# Editing a nanobody against an LtfC/p132/Gp6 beta-sandwich protein

The starting design is a 124-residue nanobody that sits against a largely loop-built surface of its target, an LtfC/p132/Gp6 beta-sandwich domain-containing protein from Comamonadaceae. All structures and binding effects here come from computation, not measurement.

Target sequence: MLTPAKRNLIIYKGAKFDPGWTWKAGGVPVDLTGATARMQVRAEVDSPDVLLELTTENGGIVLGGATGTVDFWVGATETTGITWEGGVWALEIQYSADPDDVDRLMEGGISVSAEVPR

Starting nanobody: DVQLVESGGGLVQPGGSLRLSCAASGFTFSTYAMGWFRQAPGKEREFIGAIRESRGILYYAVSEKGRFTISRDNSKNTLYLQMNSLRPEDTAVYYCAALHFDNAGGRSRIKYYWGQGTLVTVSS

Structure prediction before any mutation:
């Protein structure tokens, strides 16, 4: 069983939010061609209320195929409008049409900073 | 009201090219993230790529890098999709979309305004 990587994230209102990673197995990028991804933010692990959802299908996550990259993207206009303050997040990758072919790759805390550029 | 009207679809042979256009009205085009989606017969709608704001970064979800190019012309309120080296699996209805966060209720949700779609058929 893959243990998710732990990573805390900060969204700065008024700045773009575009963290990215390369996923490797044995030092080799994982081929993500044909995969889909979903990232959700919730106030706490068991909350039924989704504060933010980024997916490959909604344009919030871009996968790099054979390069193994995973990039989130939320533009500065969108971060300016966020009204929630933080929570927990998790990233899942589904590698194929097989519904069991899914891993949780990353999780952690996420906060929204009200700081704006001076 | 928001209106998005796609054009430029049609029948093309494999290896061919098409340029799709999306004429936008009823909103301030330059402040909206704009994207292209497609839906092949019997499949769910899939994201192709987006320009996240007027100066935003272009992202492409389609696995074949370099075949598709998204651009926008804010003076004409028009979004473009240039498609090269077309293959039969690119056959789909192509949709223009205006993307925005709805921040009501203390959460952020991606909303879409959709065009009617334009059919692209790639056939040998």

Numbering runs sequentially along each chain, without an antibody scheme.

The binder's CDR3 loop supplies much of the interface. Its F101 rests on target L52, V74 and E78, while its I110 and Y112 lean on target N58. Binder N103 and S108 add hydrogen bonds, and binder R107 forms a salt bridge with target D49. In CDR2, binder R52 and Y59 lie against target W73.

## Step 1: H100G

What happens when this CDR3 histidine becomes glycine?

Result: The edit is predicted to diminish binding. Binder H100 has no consistent target contact, and the variant cannot be placed reliably, so contacts do not explain the drop. Glycine may make the loop too flexible.

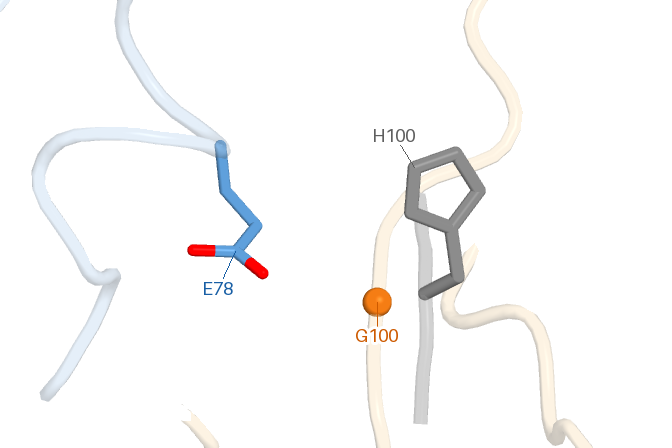
H100G near target E78, with the old side chain in gray, the new residue in orange and target residues in blue. Throughout, dashed lines are the polar contacts of just the one model drawn; the description keeps to bonds found in a majority of the models.

## Step 2: F101I

Can isoleucine stand in for phenylalanine in CDR3?

Result: Predicted binding diminishes. Binder F101 lies against target L52, V74 and E78, whereas the variant's position is uncertain. Isoleucine is also hydrophobic, but its smaller, branched shape probably covers this patch less well.

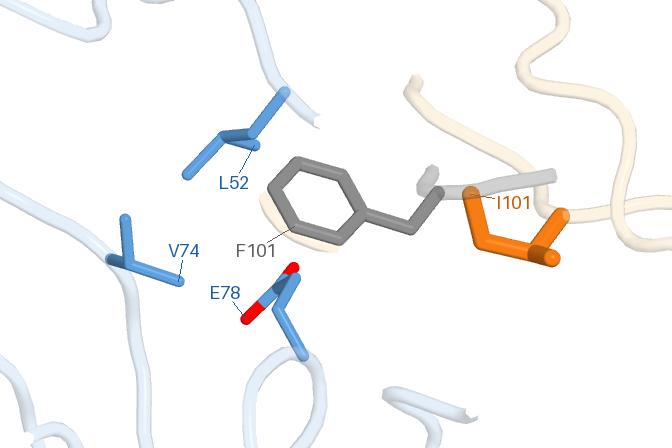
F101I overlaid on the earlier design's pose, with target L52, V74 and E78.

## Step 3: R109Y

How does tyrosine fare in place of this CDR3 arginine?

Result: The swap is expected to diminish binding. Binder R109 has no stable partner on the target, and the variant has no dependable placement, leaving the loss unexplained by contacts.

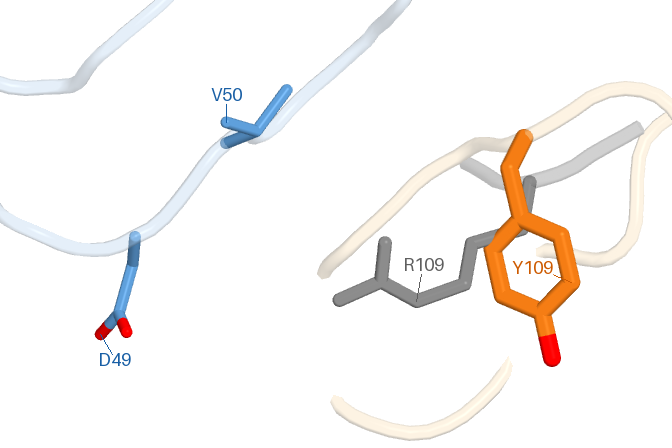
R109Y with target D49 and V50.

## Step 4: Y112N

What does a small amide do in place of this CDR3 ring?

Result: Asparagine is predicted to diminish binding. Binder Y112 rests against target N58, which a shorter side chain may struggle to reach. The variant's own contacts are unresolved.

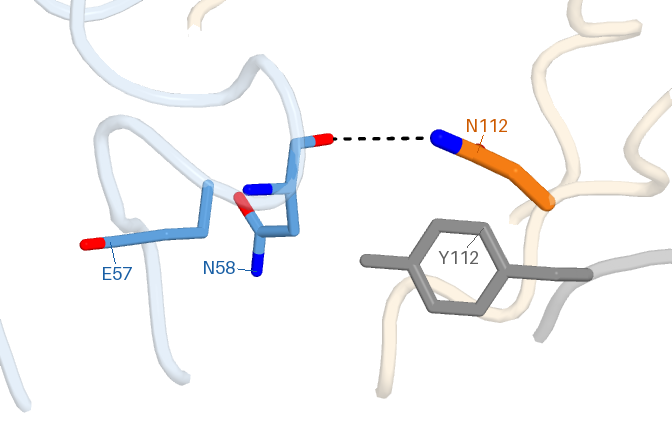
Y112N with target E57 and N58.

## Step 5: Y112R

And a long, charged arginine at the same position?

Result: Modelled binding diminishes again, with no clear bound arrangement. Since both short and long replacements fall behind, the tyrosine ring itself may be what suits target N58.

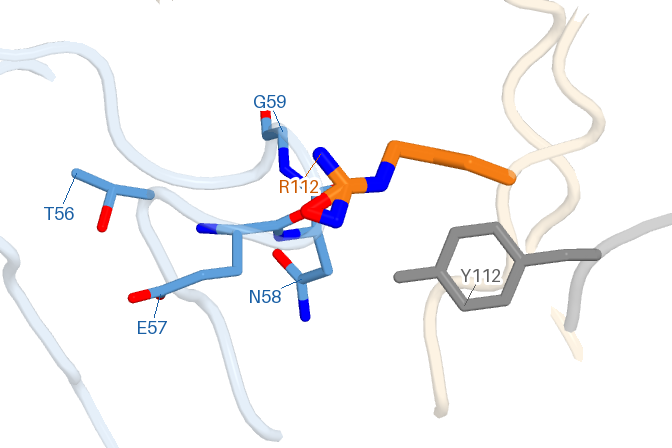
Y112R with target T56, E57, N58 and G59.

## Step 6: S108F

What follows from turning this CDR3 serine into phenylalanine?

Result: The change is predicted to diminish binding. Binder S108 hydrogen-bonds to target W84 and pairs backbone to backbone with target L51. The variant's placement is unreliable, but phenylalanine lacks a hydroxyl and its bulk could disturb that close approach.

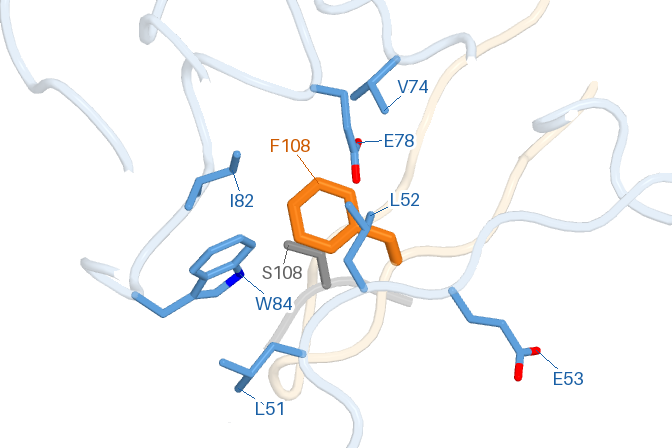
S108F with target L51, L52, E53, V74, E78, I82 and W84.

## Step 7: I57K

How does lysine compare with isoleucine in CDR2?

Result: I57K is predicted to boost binding, and the variant replaces the start as the current lead. Binder I57 only grazes target K16 and D18, and lysine makes no lasting contact, so contacts do not account for the gain. A charged side chain may simply suit an exposed position better.

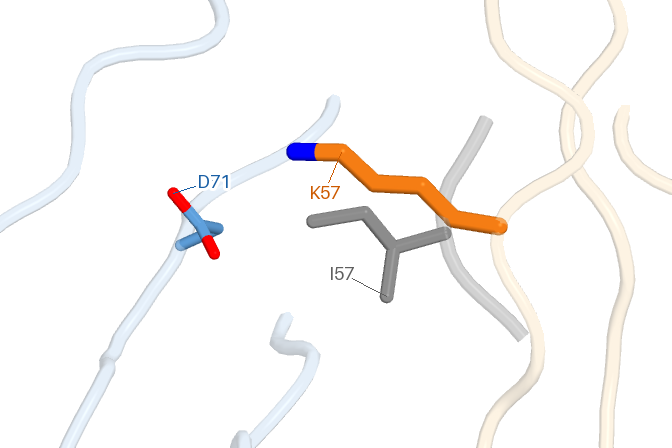
I57K with target D71, the old binder overlaid on the new pose.

## Step 8: I110S

Can serine take over from this CDR3 isoleucine?

Result: Against the current lead, now carrying I57K, computed binding diminishes sharply. Binder I110 leans on target N58, and the variant has no trustworthy fit. Serine probably offers too little surface for that packing.

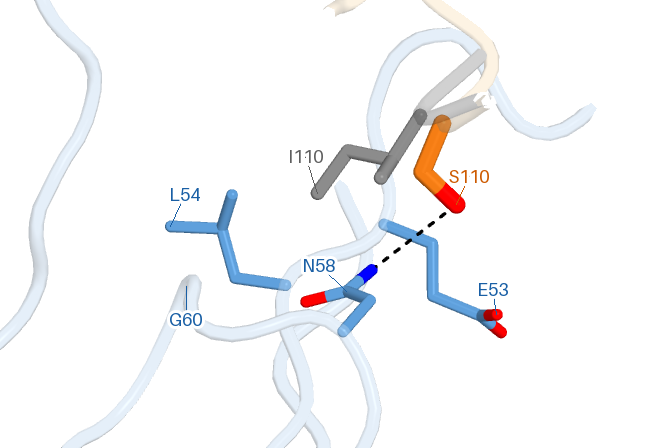
I110S with target E53, L54, N58 and G60.

## Step 9: N103D

What if this CDR3 amide becomes an acid?

Result: Aspartate is predicted to diminish binding greatly. Binder N103 touches target G81 and hydrogen-bonds to its backbone. The variant's contacts are unknown, but aspartate's side chain cannot donate a hydrogen bond, and its charge may sit poorly beside backbone carbonyls.

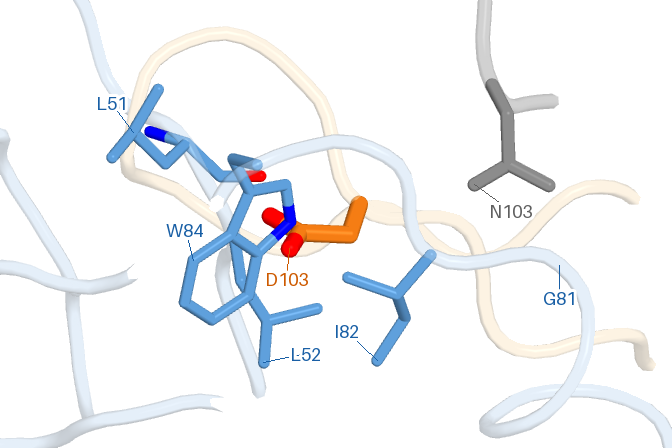
N103D overlaid on the earlier design's pose, with target L51, L52, G81, I82 and W84.

## Step 10: S108V

How does compact valine do at CDR3 position 108?

Result: Expected binding diminishes steeply, and no reliable complex emerges. Like phenylalanine, valine removes the hydroxyl and adds bulk, either of which could upset serine's hydrogen bonding around target W84 and L51.

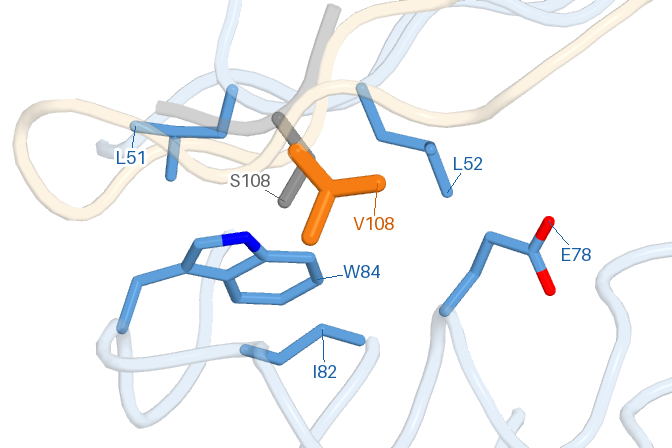
S108V with target L51, L52, E78, I82 and W84.

## Step 11: R55W

What comes of trading this CDR2 arginine for tryptophan?

Result: The trade is predicted to diminish binding substantially. Binder R55 lies near the similarly positive target K16, so removing its charge might seem helpful. Yet the variant cannot be positioned with confidence, and the contacts offer no explanation.

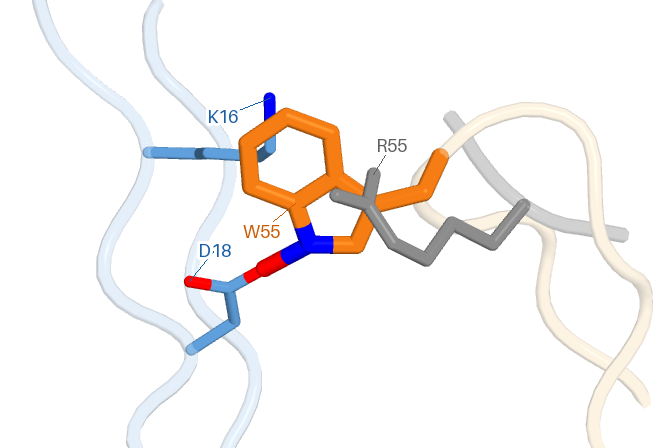
R55W with target K16 and D18.

## Step 12: F101H

Can a different ring serve at CDR3 position 101?

Result: Histidine greatly diminishes predicted binding. In the current lead, binder F101 nestles among target L52, V74, E78 and I82, while the variant's fit is unresolved. Together with F101I, this suggests the patch prefers a side chain that is both large and hydrophobic.

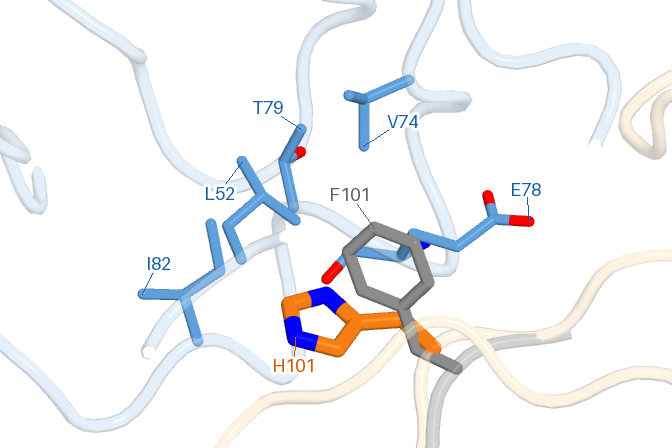
F101H with target L52, V74, E78, T79 and I82.

## Step 13: L99R

What does arginine do in place of leucine near the start of CDR3?

Result: L99R is predicted to boost binding strongly and joins I57K in the current lead. Binder L99 only brushes target N58 and E78. Arginine forms a salt bridge with target E78, hydrogen-bonds to the backbones of target G59 and W73, and lies against W73 and E78. Its reach and positively charged, hydrogen-donating tip plausibly explain the gain.

Contacts shift elsewhere too. Binder R52 now meets target D18 and approaches the like-charged target K16, binder V62 touches target G64, and binder Y112 stops packing against target N58.

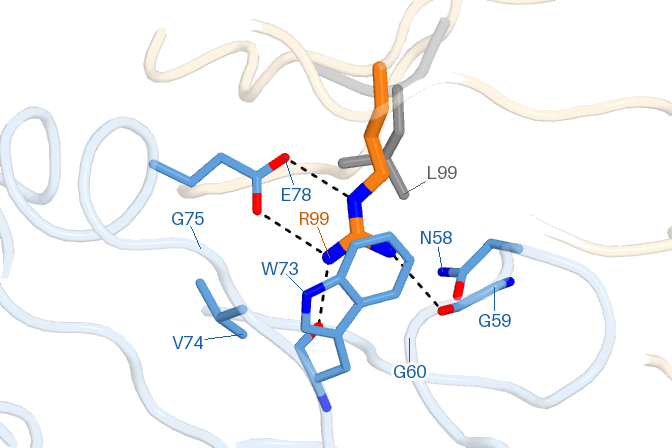
L99R with target N58, G59, G60, W73, V74, G75 and E78.

## Step 14: F101E

How does glutamate fare at CDR3 position 101?

Result: Modelled binding diminishes severely. Binder F101 covers target L52, V74, E78 and I82, and the variant finds no convincing arrangement. Placed similarly, glutamate would bury a negative charge among hydrophobic residues and beside another acid, a likely penalty.

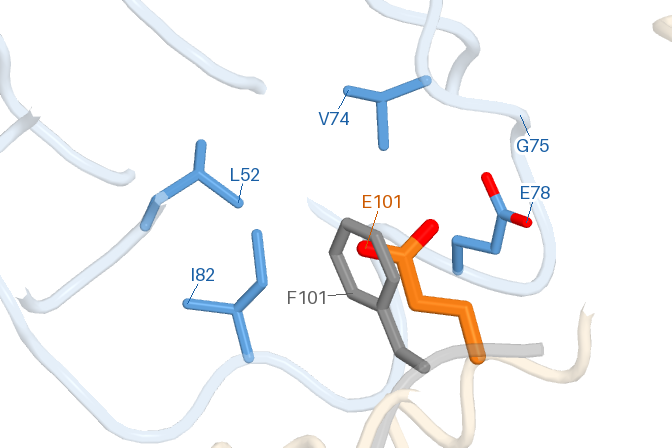
F101E overlaid on the earlier design's pose, with target L52, V74, G75, E78 and I82.

## Step 15: N103F

What about an aromatic ring at CDR3 position 103?

Result: Predicted binding is about unchanged, so the current lead keeps asparagine. Phenylalanine gives up the hydrogen bond to target G81 but rests on both G81 and I82. Meanwhile, binder F101 loses target I82, and binder R52 loses its contact with target D18 and its proximity to target K16. Gains and losses may cancel. Since the hydrogen bond appears replaceable, charge is the likelier problem with N103D.

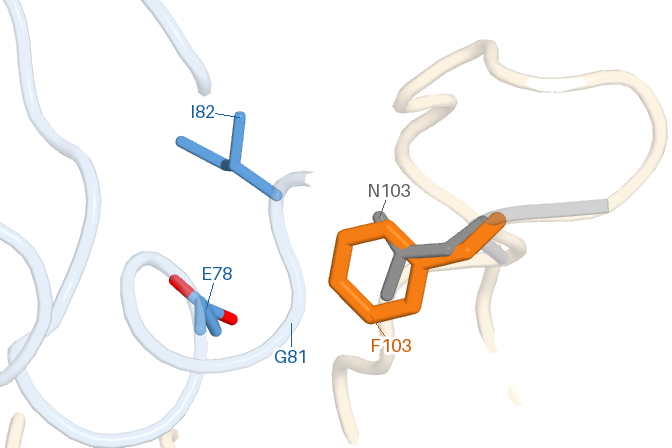
N103F with target E78, G81 and I82.

## The design with I57K+L99R

The best design in the series carries I57K+L99R, which together are predicted to boost binding greatly over the start. Confidence in its modelled interface is moderate.

Final nanobody: DVQLVESGGGLVQPGGSLRLSCAASGFTFSTYAMGWFRQAPGKEREFIGAIRESRGKLYYAVSEKGRFTISRDNSKNTLYLQMNSLRPEDTAVYYCAARHFDNAGGRSRIKYYWGQGTLVTVSS

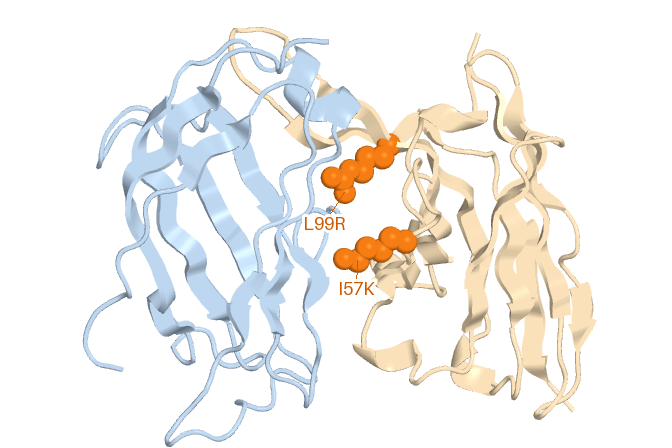
The whole final complex, with the target in pale blue, the binder in pale orange and the I57K+L99R side chains as orange spheres.

## What this target wants from a binder

The predictions favor an interface carried largely by CDR3. Arginine at binder position 99 reaches target E78 and the backbones of G59 and W73, while phenylalanine at 101 covers the hydrophobic patch of target L52, V74 and I82. A small, hydrogen-bonding serine at 108 suits target L51 and W84. Around target N58, the preferred binder residues are isoleucine at 110 for packing and tyrosine at 112, which hydrogen-bonds to the N58 backbone in the final model.

Binder R107 and R52 form salt bridges with target D49 and D18 respectively, and binder Y59 lies on target V62 and W73, though no edit tests these positions. Binder position 103 accepts asparagine or phenylalanine, and 57 does better with lysine than isoleucine.

On the binder, the predictions argue against acids at 101 or 103, smaller side chains at 101 or 110, bulkier hydrophobic ones at 108, and losing the ring at 112. They also favor keeping binder R55, H100 and R109 over the replacements tried, even though none shows a steady, favorable contact with the target.